Interviewer: The target is Coenzyme PQQ synthesis D from Thermoanaerobacter: MEYQIKKDVFIRHEKDLPGENVFIFGGSTEQMYQASKEVYEVIEGIKKGMTIEEIVTELSKVYTNSSEQEIFSGVQEVIKFLIEAGVVETK

The starting binder is a nanobody, numbered sequentially along its chain: QVQLVESVGGLVQPGDSLRLSCAASGPNADFKSYAWFRQVPGKEREFVSHIIRFDITSYADSVEGRFTISRDSAKRTVYLQMNTLAPEDTAAYYCAANYRDSPRSPYADYVDSWGQGTLVTVSS

Computed backbone of the complex, before any changes:
Amino acid sequence: MEYQIKKDVFIRHEKDLPGENVFIFGGSTEQMYQASKEVYEVIEGIKKGMTIEEIVTELSKVYTNSSEQEIFSGVQEVIKFLIEAGVVETK
Amino acid sequence: QVQLVESVGGLVQPGDSLRLSCAASGPNADFKSYAWFRQVPGKEREFVSHIIRFDITSYADSVEGRFTISRDSAKRTVYLQMNTLAPEDTAAYYCAANYRDSPRSPYADYVDSWGQGTLVTVSS
Repeated sequence: MEYQIKKDVFIRHEKDLPGENVFIFGGSTEQMYQASKEVYEVIEGIKKGMTIEEIVTELSKVYTNSSEQEIFSGVQEVIKFLIEAGVVETK
Repeated sequence: QVQLVESVGGLVQPGDSLRLSCAASGPNADFKSYAWFRQVPGKEREFVSHIIRFDITSYADSVEGRFTISRDSAKRTVYLQMNTLAPEDTAAYYCAANYRDSPRSPYADYVDSWGQGTLVTVSS
């Protein structure tokens, strides 16, 4: 299953700021969201055209204290939220 | 019965900071999302901030950049860090919790559980 960021959505990652430094604007809820790096990493994978399985594989190299199944479940839930917020859509 | 208990608020000067906390206890205290609302006497409760799964947050325009919502799921506690306080921030602050989460900020009528409220006064 493939996903993409909706056309009118803007995402900024303020790498120089601590904490929740990812800002998401332009979704259907008309709210600006602030999120952490973990959510941004899923978004970056989607932007690169990666499948969920590819995203999970890459995150498993970074988050070695979590099982692959835990990472997969988390990625699915992030994508579900992003779809509900009108940020992400299925291709 | 589930209970939400806010910390004591306070009287502060303009420009000060204050941190509120709200702890959930009792049966069925496993809420999925938390919010803060505030109420000036004579007005409706207004949305302040919302935290949902994965600690994604959103804020009312009037507090964005000044207030930060966070939580500690192990303690069943939500926090509101209020920086650069101004007299217009004077209100009763209410902790709110829901068993479901949604990207949209909640309306007051759809909150599953409320705290008792705590007063924050910023002198003018």

Which site are we looking at?

Designer: A patch of the target made of helical residues, among them V39, E77, V78 and F81, a strand from Y33 to A35, and loop residues such as E20, T29, Q31 and S36. The starting nanobody has no reliable placement on the target. All structures and binding effects here come from prediction, not from laboratory measurement.

Interviewer: The first step is P103L/R104D, in the binder's CDR3 loop. What do the old residues touch?

Designer: Without a settled pose, no contacts can be assigned. The pair is predicted to impair binding. The variant is just as hard to place, so the structure offers no explanation.

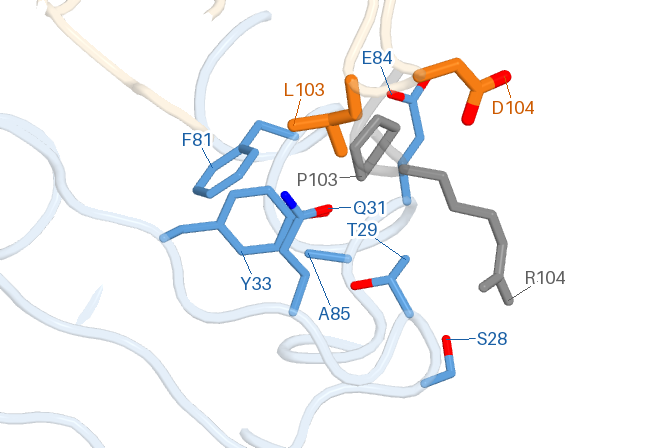
P103L/R104D near target T29, Y33 and F81, with old side chains gray, new ones orange and target residues blue. Each close-up shows one of several predicted models, with close polar atoms joined by dashes; a bond that most other predictions lack is treated as absent in the text.

Interviewer: What about D55E/Y59I, in CDR2?

Designer: Neither old residue has a known partner, and the variant underperforms the starting design in silico. It lengthens an acid and removes an aromatic ring, but with the pose still uncertain I can't blame either swap.

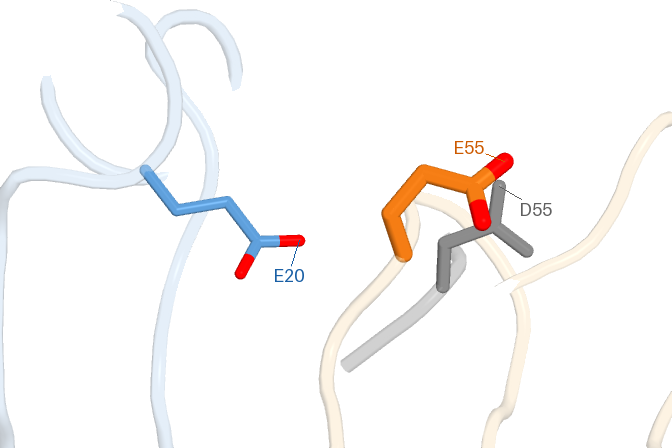
D55E shown with target E20.

Interviewer: And I56R/T57M/S58E, in the same loop?

Designer: These positions also lack dependable contacts. The modelled interaction gets weaker, and no credible pose emerges to say why. The starting sequence remains the best design so far.

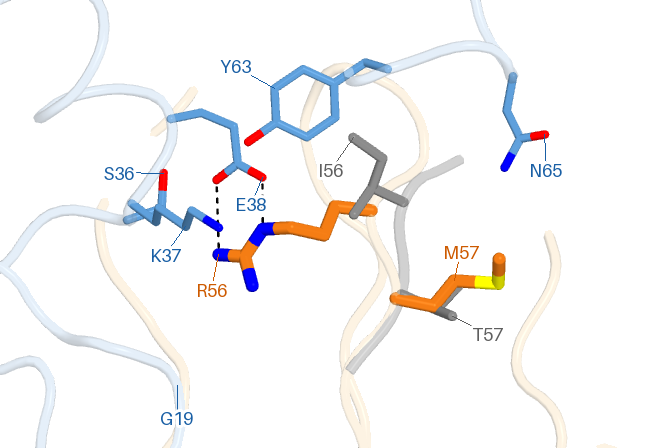
I56R/T57M near target S36, K37 and E38, with the old binder laid onto the new pose.

Interviewer: Next comes F54V/T57G, which shrinks two CDR2 side chains.

Designer: Again the old residues have no defined partners. The modelled interaction gets stronger, and both swaps are carried forward. There is now a credible pose: binder V54 rests against target E77 and V78, while the G57 backbone hydrogen bonds to the backbone of target Q34. Less bulk may let the loop approach both helix and strand, though the swaps share the credit.

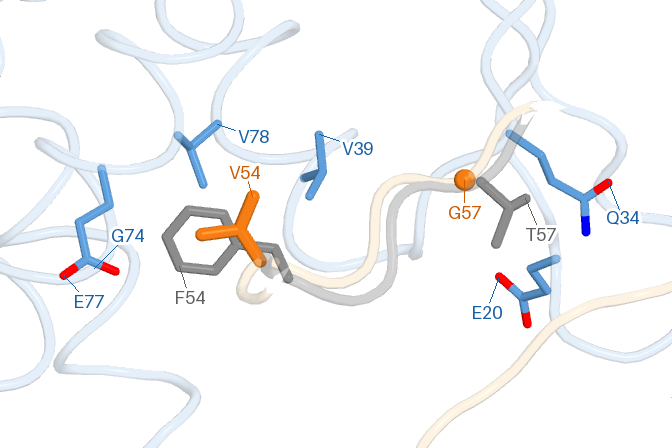
F54V/T57G with target Q34, E77 and V78.

Interviewer: What happens with S102T/R104A in CDR3?

Designer: Binder S102 grazes target F81, and R104 lies against target T29. The variant underperforms the best design so far by a wide margin in silico, and the pose becomes uncertain again. Losing arginine's reach or adding a branch at 102 could unsettle the loop, but the effects can't be separated.

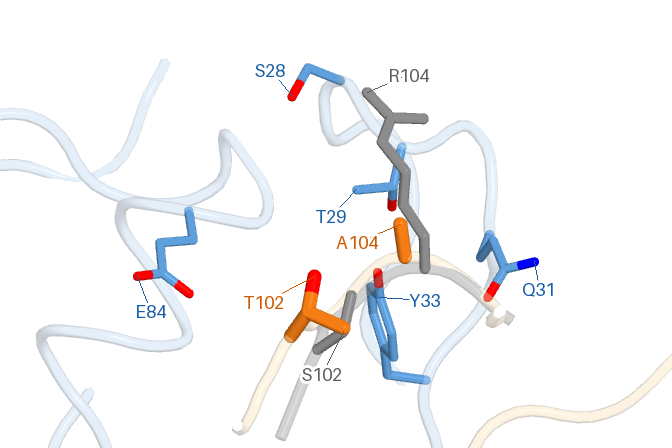
S102T/R104A near target T29, Q31 and Y33.

Interviewer: What does G57S do on its own?

Designer: Binder G57 meets target Q34 backbone to backbone. Serine is predicted to improve binding, so it stays. It keeps that bond, and its hydroxyl adds another to the Q34 backbone. This probably secures the loop along the strand, outweighing the loss of binder I56's contact with target A35 and binder S105's backbone bond to target Q31.

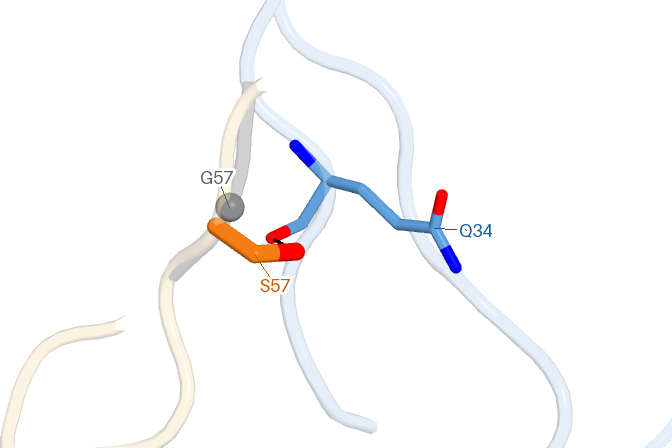
G57S beside target Q34.

Interviewer: Then V54A/S58N?

Designer: Binder V54 sits on target E77 and V78, while S58 hydrogen bonds to target Q31 and leans on Y33. The modelled interaction gets weaker. N58 keeps serine's contacts, but A54 has no lasting hold on the target. Alanine is probably too short to reach the helix, and new contacts from binder D55 to target S36 and binder P103 to target Y33 apparently don't compensate.

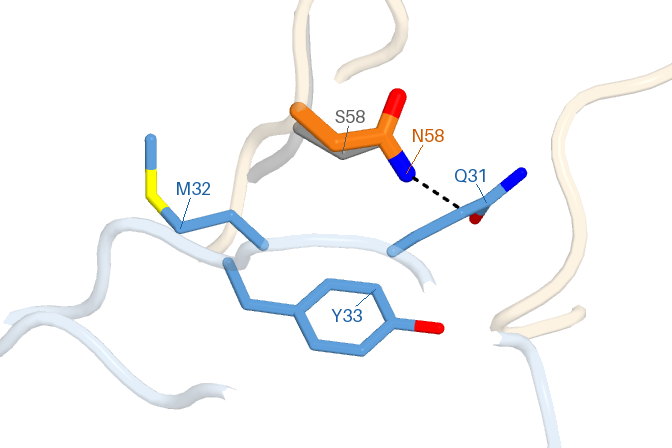
S58N with target Q31, M32 and Y33.

Interviewer: How about S58L/D101S?

Designer: Binder S58 has those same Q31 and Y33 contacts, and D101 in CDR3 lies close to target E77, acid beside acid. This pair outperforms the best design so far in silico and takes its place. L58 gives up the hydrogen bond but stays against Y33, while S101 just brushes target E84. Removing the repulsion may help, as may laying a hydrophobic side chain on the aromatic ring.

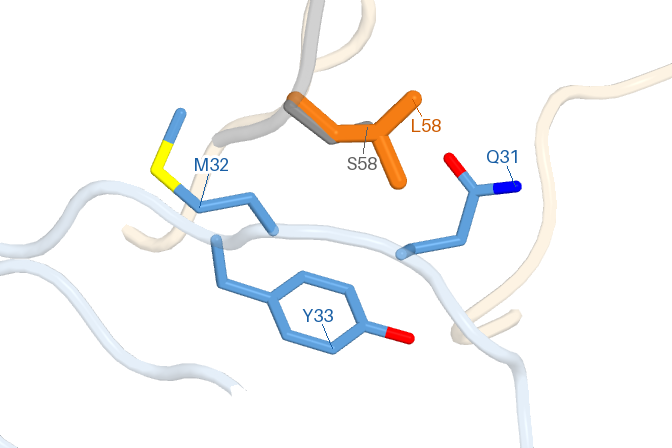
S58L with target Q31, M32 and Y33.

Interviewer: What do the predictions make of L58I/P103N?

Designer: Binder L58 rests on target Y33. P103 nestles among target T29, F81, E84 and A85, with a backbone hydrogen bond to Y33. The swaps are predicted to impair binding severely. I58 touches both Q31 and Y33. N103 keeps the Y33 bond and the F81 and A85 contacts, but loses the packing on T29 and E84, bonding to the E84 backbone instead. Proline's compact, rigid ring may suit this spot better, although isoleucine's different branching could also matter.

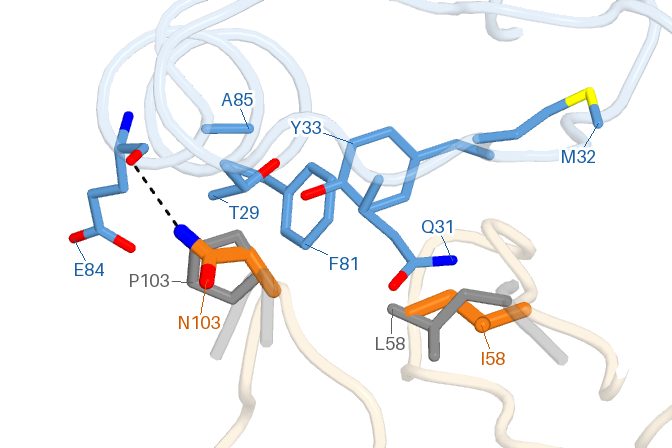
L58I/P103N with target T29, Q31, Y33, F81, E84 and A85.

Interviewer: Now D55N/A108V/Y110E, spanning both loops.

Designer: Binder D55 makes a backbone hydrogen bond with target S36, but its charge sits near target E20. A108 and Y110 have no persistent contact. The modelled interaction gets stronger, and all three swaps are kept. N55 preserves the S36 bond, V108 and E110 stay off the target, and binder R104 loses touch with target T29. Neutralizing the acid near E20 is the likeliest reason, though indirect CDR3 effects are possible.

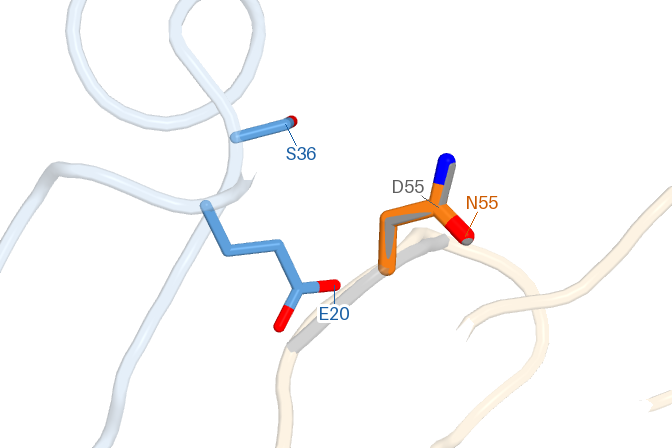
D55N with target E20 and S36.

Interviewer: What about I56N alone?

Designer: Binder I56 tucks against target Y33, V39 and F81. With asparagine, the modelled interaction gets much weaker, and the binder can no longer be placed reliably. That cluster is largely hydrophobic, so an amide would probably shed water without finding good hydrogen bond partners. As a lone swap, this points to I56 as an anchor.

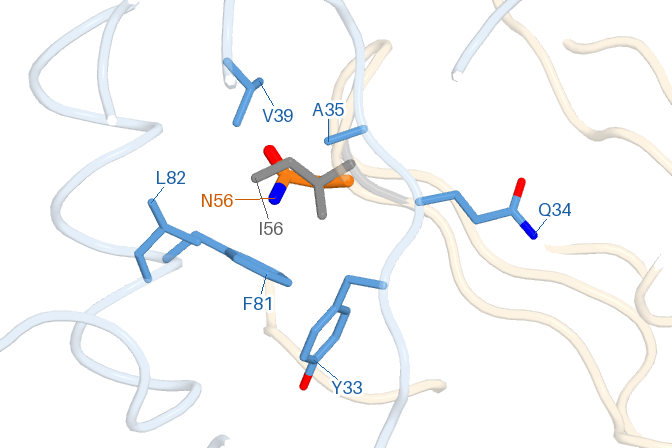
I56N near target Y33, V39 and F81, with the variant laid onto the earlier design's pose.

Interviewer: And N55F/S101Q?

Designer: Binder N55 has its backbone bond to target S36, and S101 skims target E84. The variant underperforms heavily in silico. F55 keeps the bond and reaches target V39, E77 and V78, while Q101 only brushes F81 and E84. Meanwhile binder V54 loses its hold on E77 and V78. The ring seems to displace its neighbor, so its new contacts may come at the cost of a better fit.

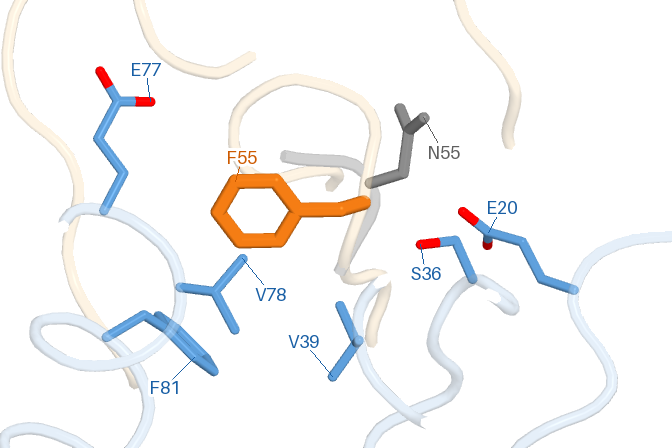
N55F with target S36, V39, E77 and V78.

Interviewer: Where does S57W/P103S lead?

Designer: Binder S57 now hydrogen bonds to target E20 as well as the Q34 backbone, and P103 sits among T29, F81, E84 and A85. The pair is predicted to impair binding. W57 still bonds to Q34 and lies across it and A35, but lacks the E20 bond. S103 loses T29 and bonds to the E84 backbone. Binder I52, N55 and E64 gain contacts, yet V54 leaves the helix and I56 leaves target Y33. Tryptophan's bulk may shift CDR2, though losing proline could contribute.

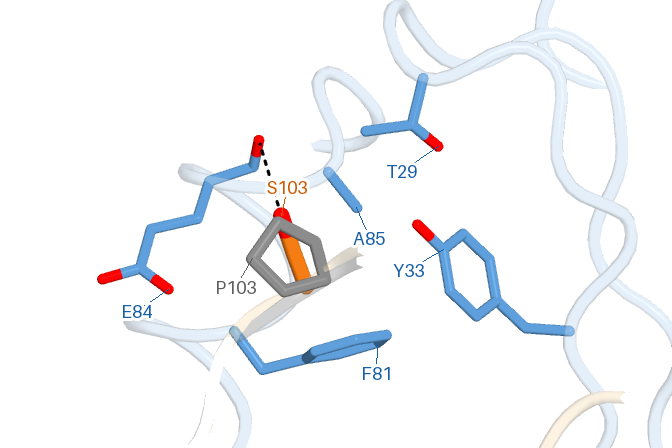
P103S with target T29, Y33, F81, E84 and A85.

Interviewer: What comes of I52V/S105P?

Designer: Binder I52 in CDR2 touches target F81, while S105 in CDR3 has no regular partner. The variant outperforms in silico and becomes the best design so far. V52 still reaches F81, and both P105 and binder L58 now press against target Q31. Proline may steady CDR3 in a useful shape, but valine's share is unknown.

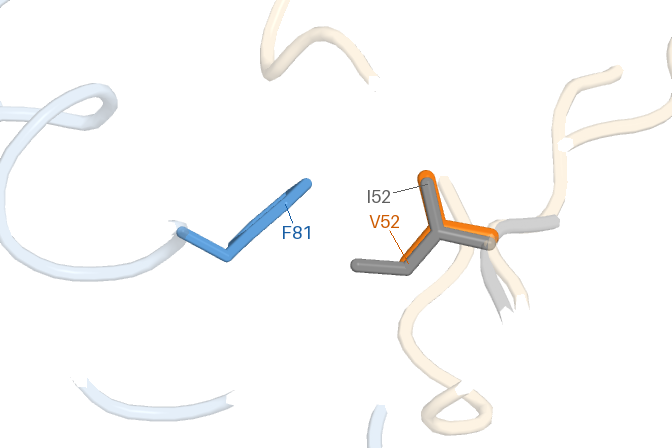
I52V beside target F81.

Interviewer: Take R53Y/V54P, in CDR2.

Designer: Binder R53 forms a salt bridge with target E77, and V54 covers E77 and V78. The modelled interaction gets far weaker. Y53 merely rests on E77, and P54 retains only V78. Losing the charge pair is a plausible cause, and proline may also bend the loop unfavorably.

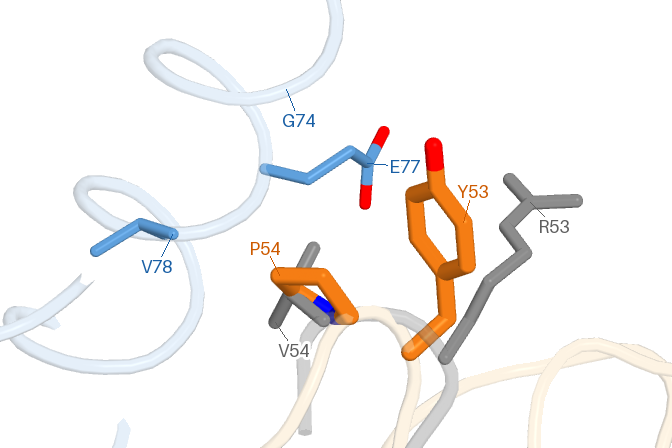
R53Y/V54P with target G74, E77 and V78.

Interviewer: And N55R/Y59H/P103R?

Designer: Binder N55 bonds to the target S36 backbone, Y59 lies on target Q34, and P103 occupies its usual niche by T29 and F81. Together the swaps are predicted to impair binding sharply. R55 keeps the backbone bond and gains a salt bridge to target E38, but H59 hardly reaches Q34, and R103 loses T29 while bonding to the E84 backbone. The bridge from binder R53 to E77 disappears, as does P105's contact with Q31. The long arginines may disturb both loops more than a new charge pair can repay.

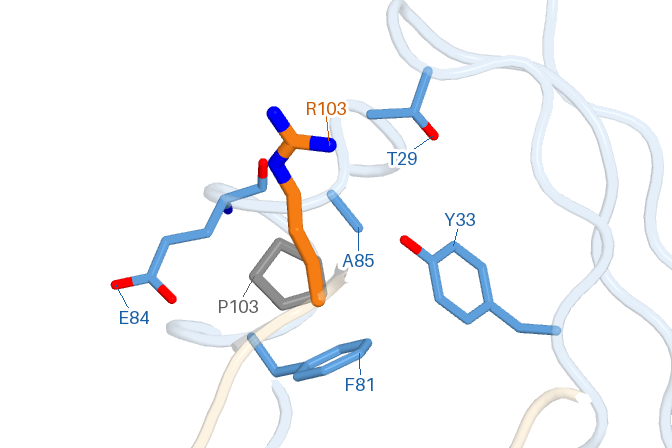
P103R with target T29, Y33, F81, E84 and A85.

Interviewer: What about V52F?

Designer: Binder V52 rests on target F81. Phenylalanine underperforms it in silico. F52 still meets F81, and binder V54 and P103 gain contacts with target F81 and Y33 respectively, but S57 loses its side-chain bond to the Q34 backbone. The larger ring probably nudges CDR2 out of its best alignment with the strand.

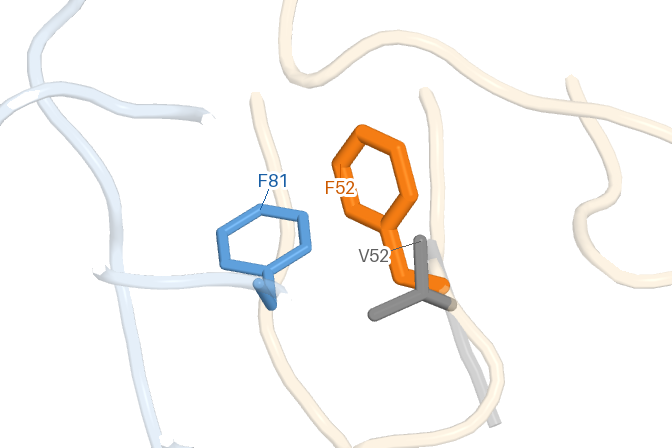
V52F beside target F81.

Interviewer: Which design comes out best overall?

Designer: The one carrying I52V/F54V/D55N/T57S/S58L/D101S/S105P/A108V/Y110E. It has a well-defined modelled interface and greatly outperforms the start in silico. Its sequence is: QVQLVESVGGLVQPGDSLRLSCAASGPNADFKSYAWFRQVPGKEREFVSHIVRVNISLYADSVEGRFTISRDSAKRTVYLQMNTLAPEDTAAYYCAANYRSSPRPPYVDEVDSWGQGTLVTVSS

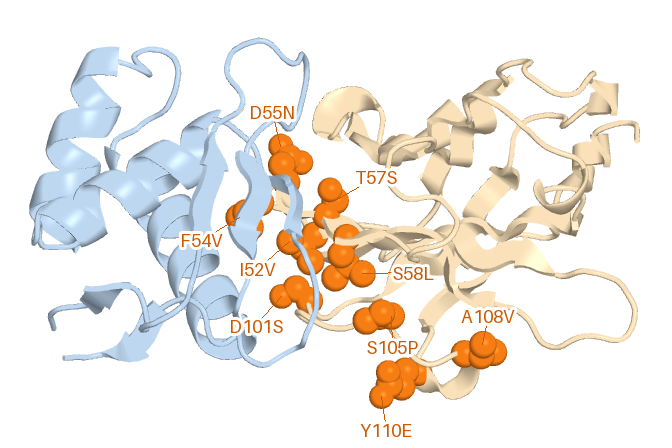
The final complex, with the target pale blue, the binder pale orange and side chains that differ from the start as orange spheres.

Interviewer: So what does this target want from a binder?

Designer: The predictions favor a CDR2 that runs along the target's strand, with backbone bonds from binder 55 to S36 and from 57 to Q34. Serine at 57 adds bonds to Q34 and E20. Hydrophobic side chains of moderate size carry the packing: I56 against target Y33, V39 and F81, V54 on E77 and V78, V52 on F81, and L58 on Q31 and Y33. Binder R53 pairs with target E77, and Y59 covers Q34. In CDR3, they favor proline at 103, between target T29 and the helix, and at 105 beside Q31.

They also favor neutral residues at binder 55 and 101, where aspartates sit near target glutamates. They disfavor a polar residue at 56, alanine or proline at 54, and bulky side chains at 52, 55 or 57, whose added contacts tend to cost existing ones. The evidence is clearest at 52, 56 and 57, where swaps appear alone; elsewhere, the preferences are inferred from combined changes.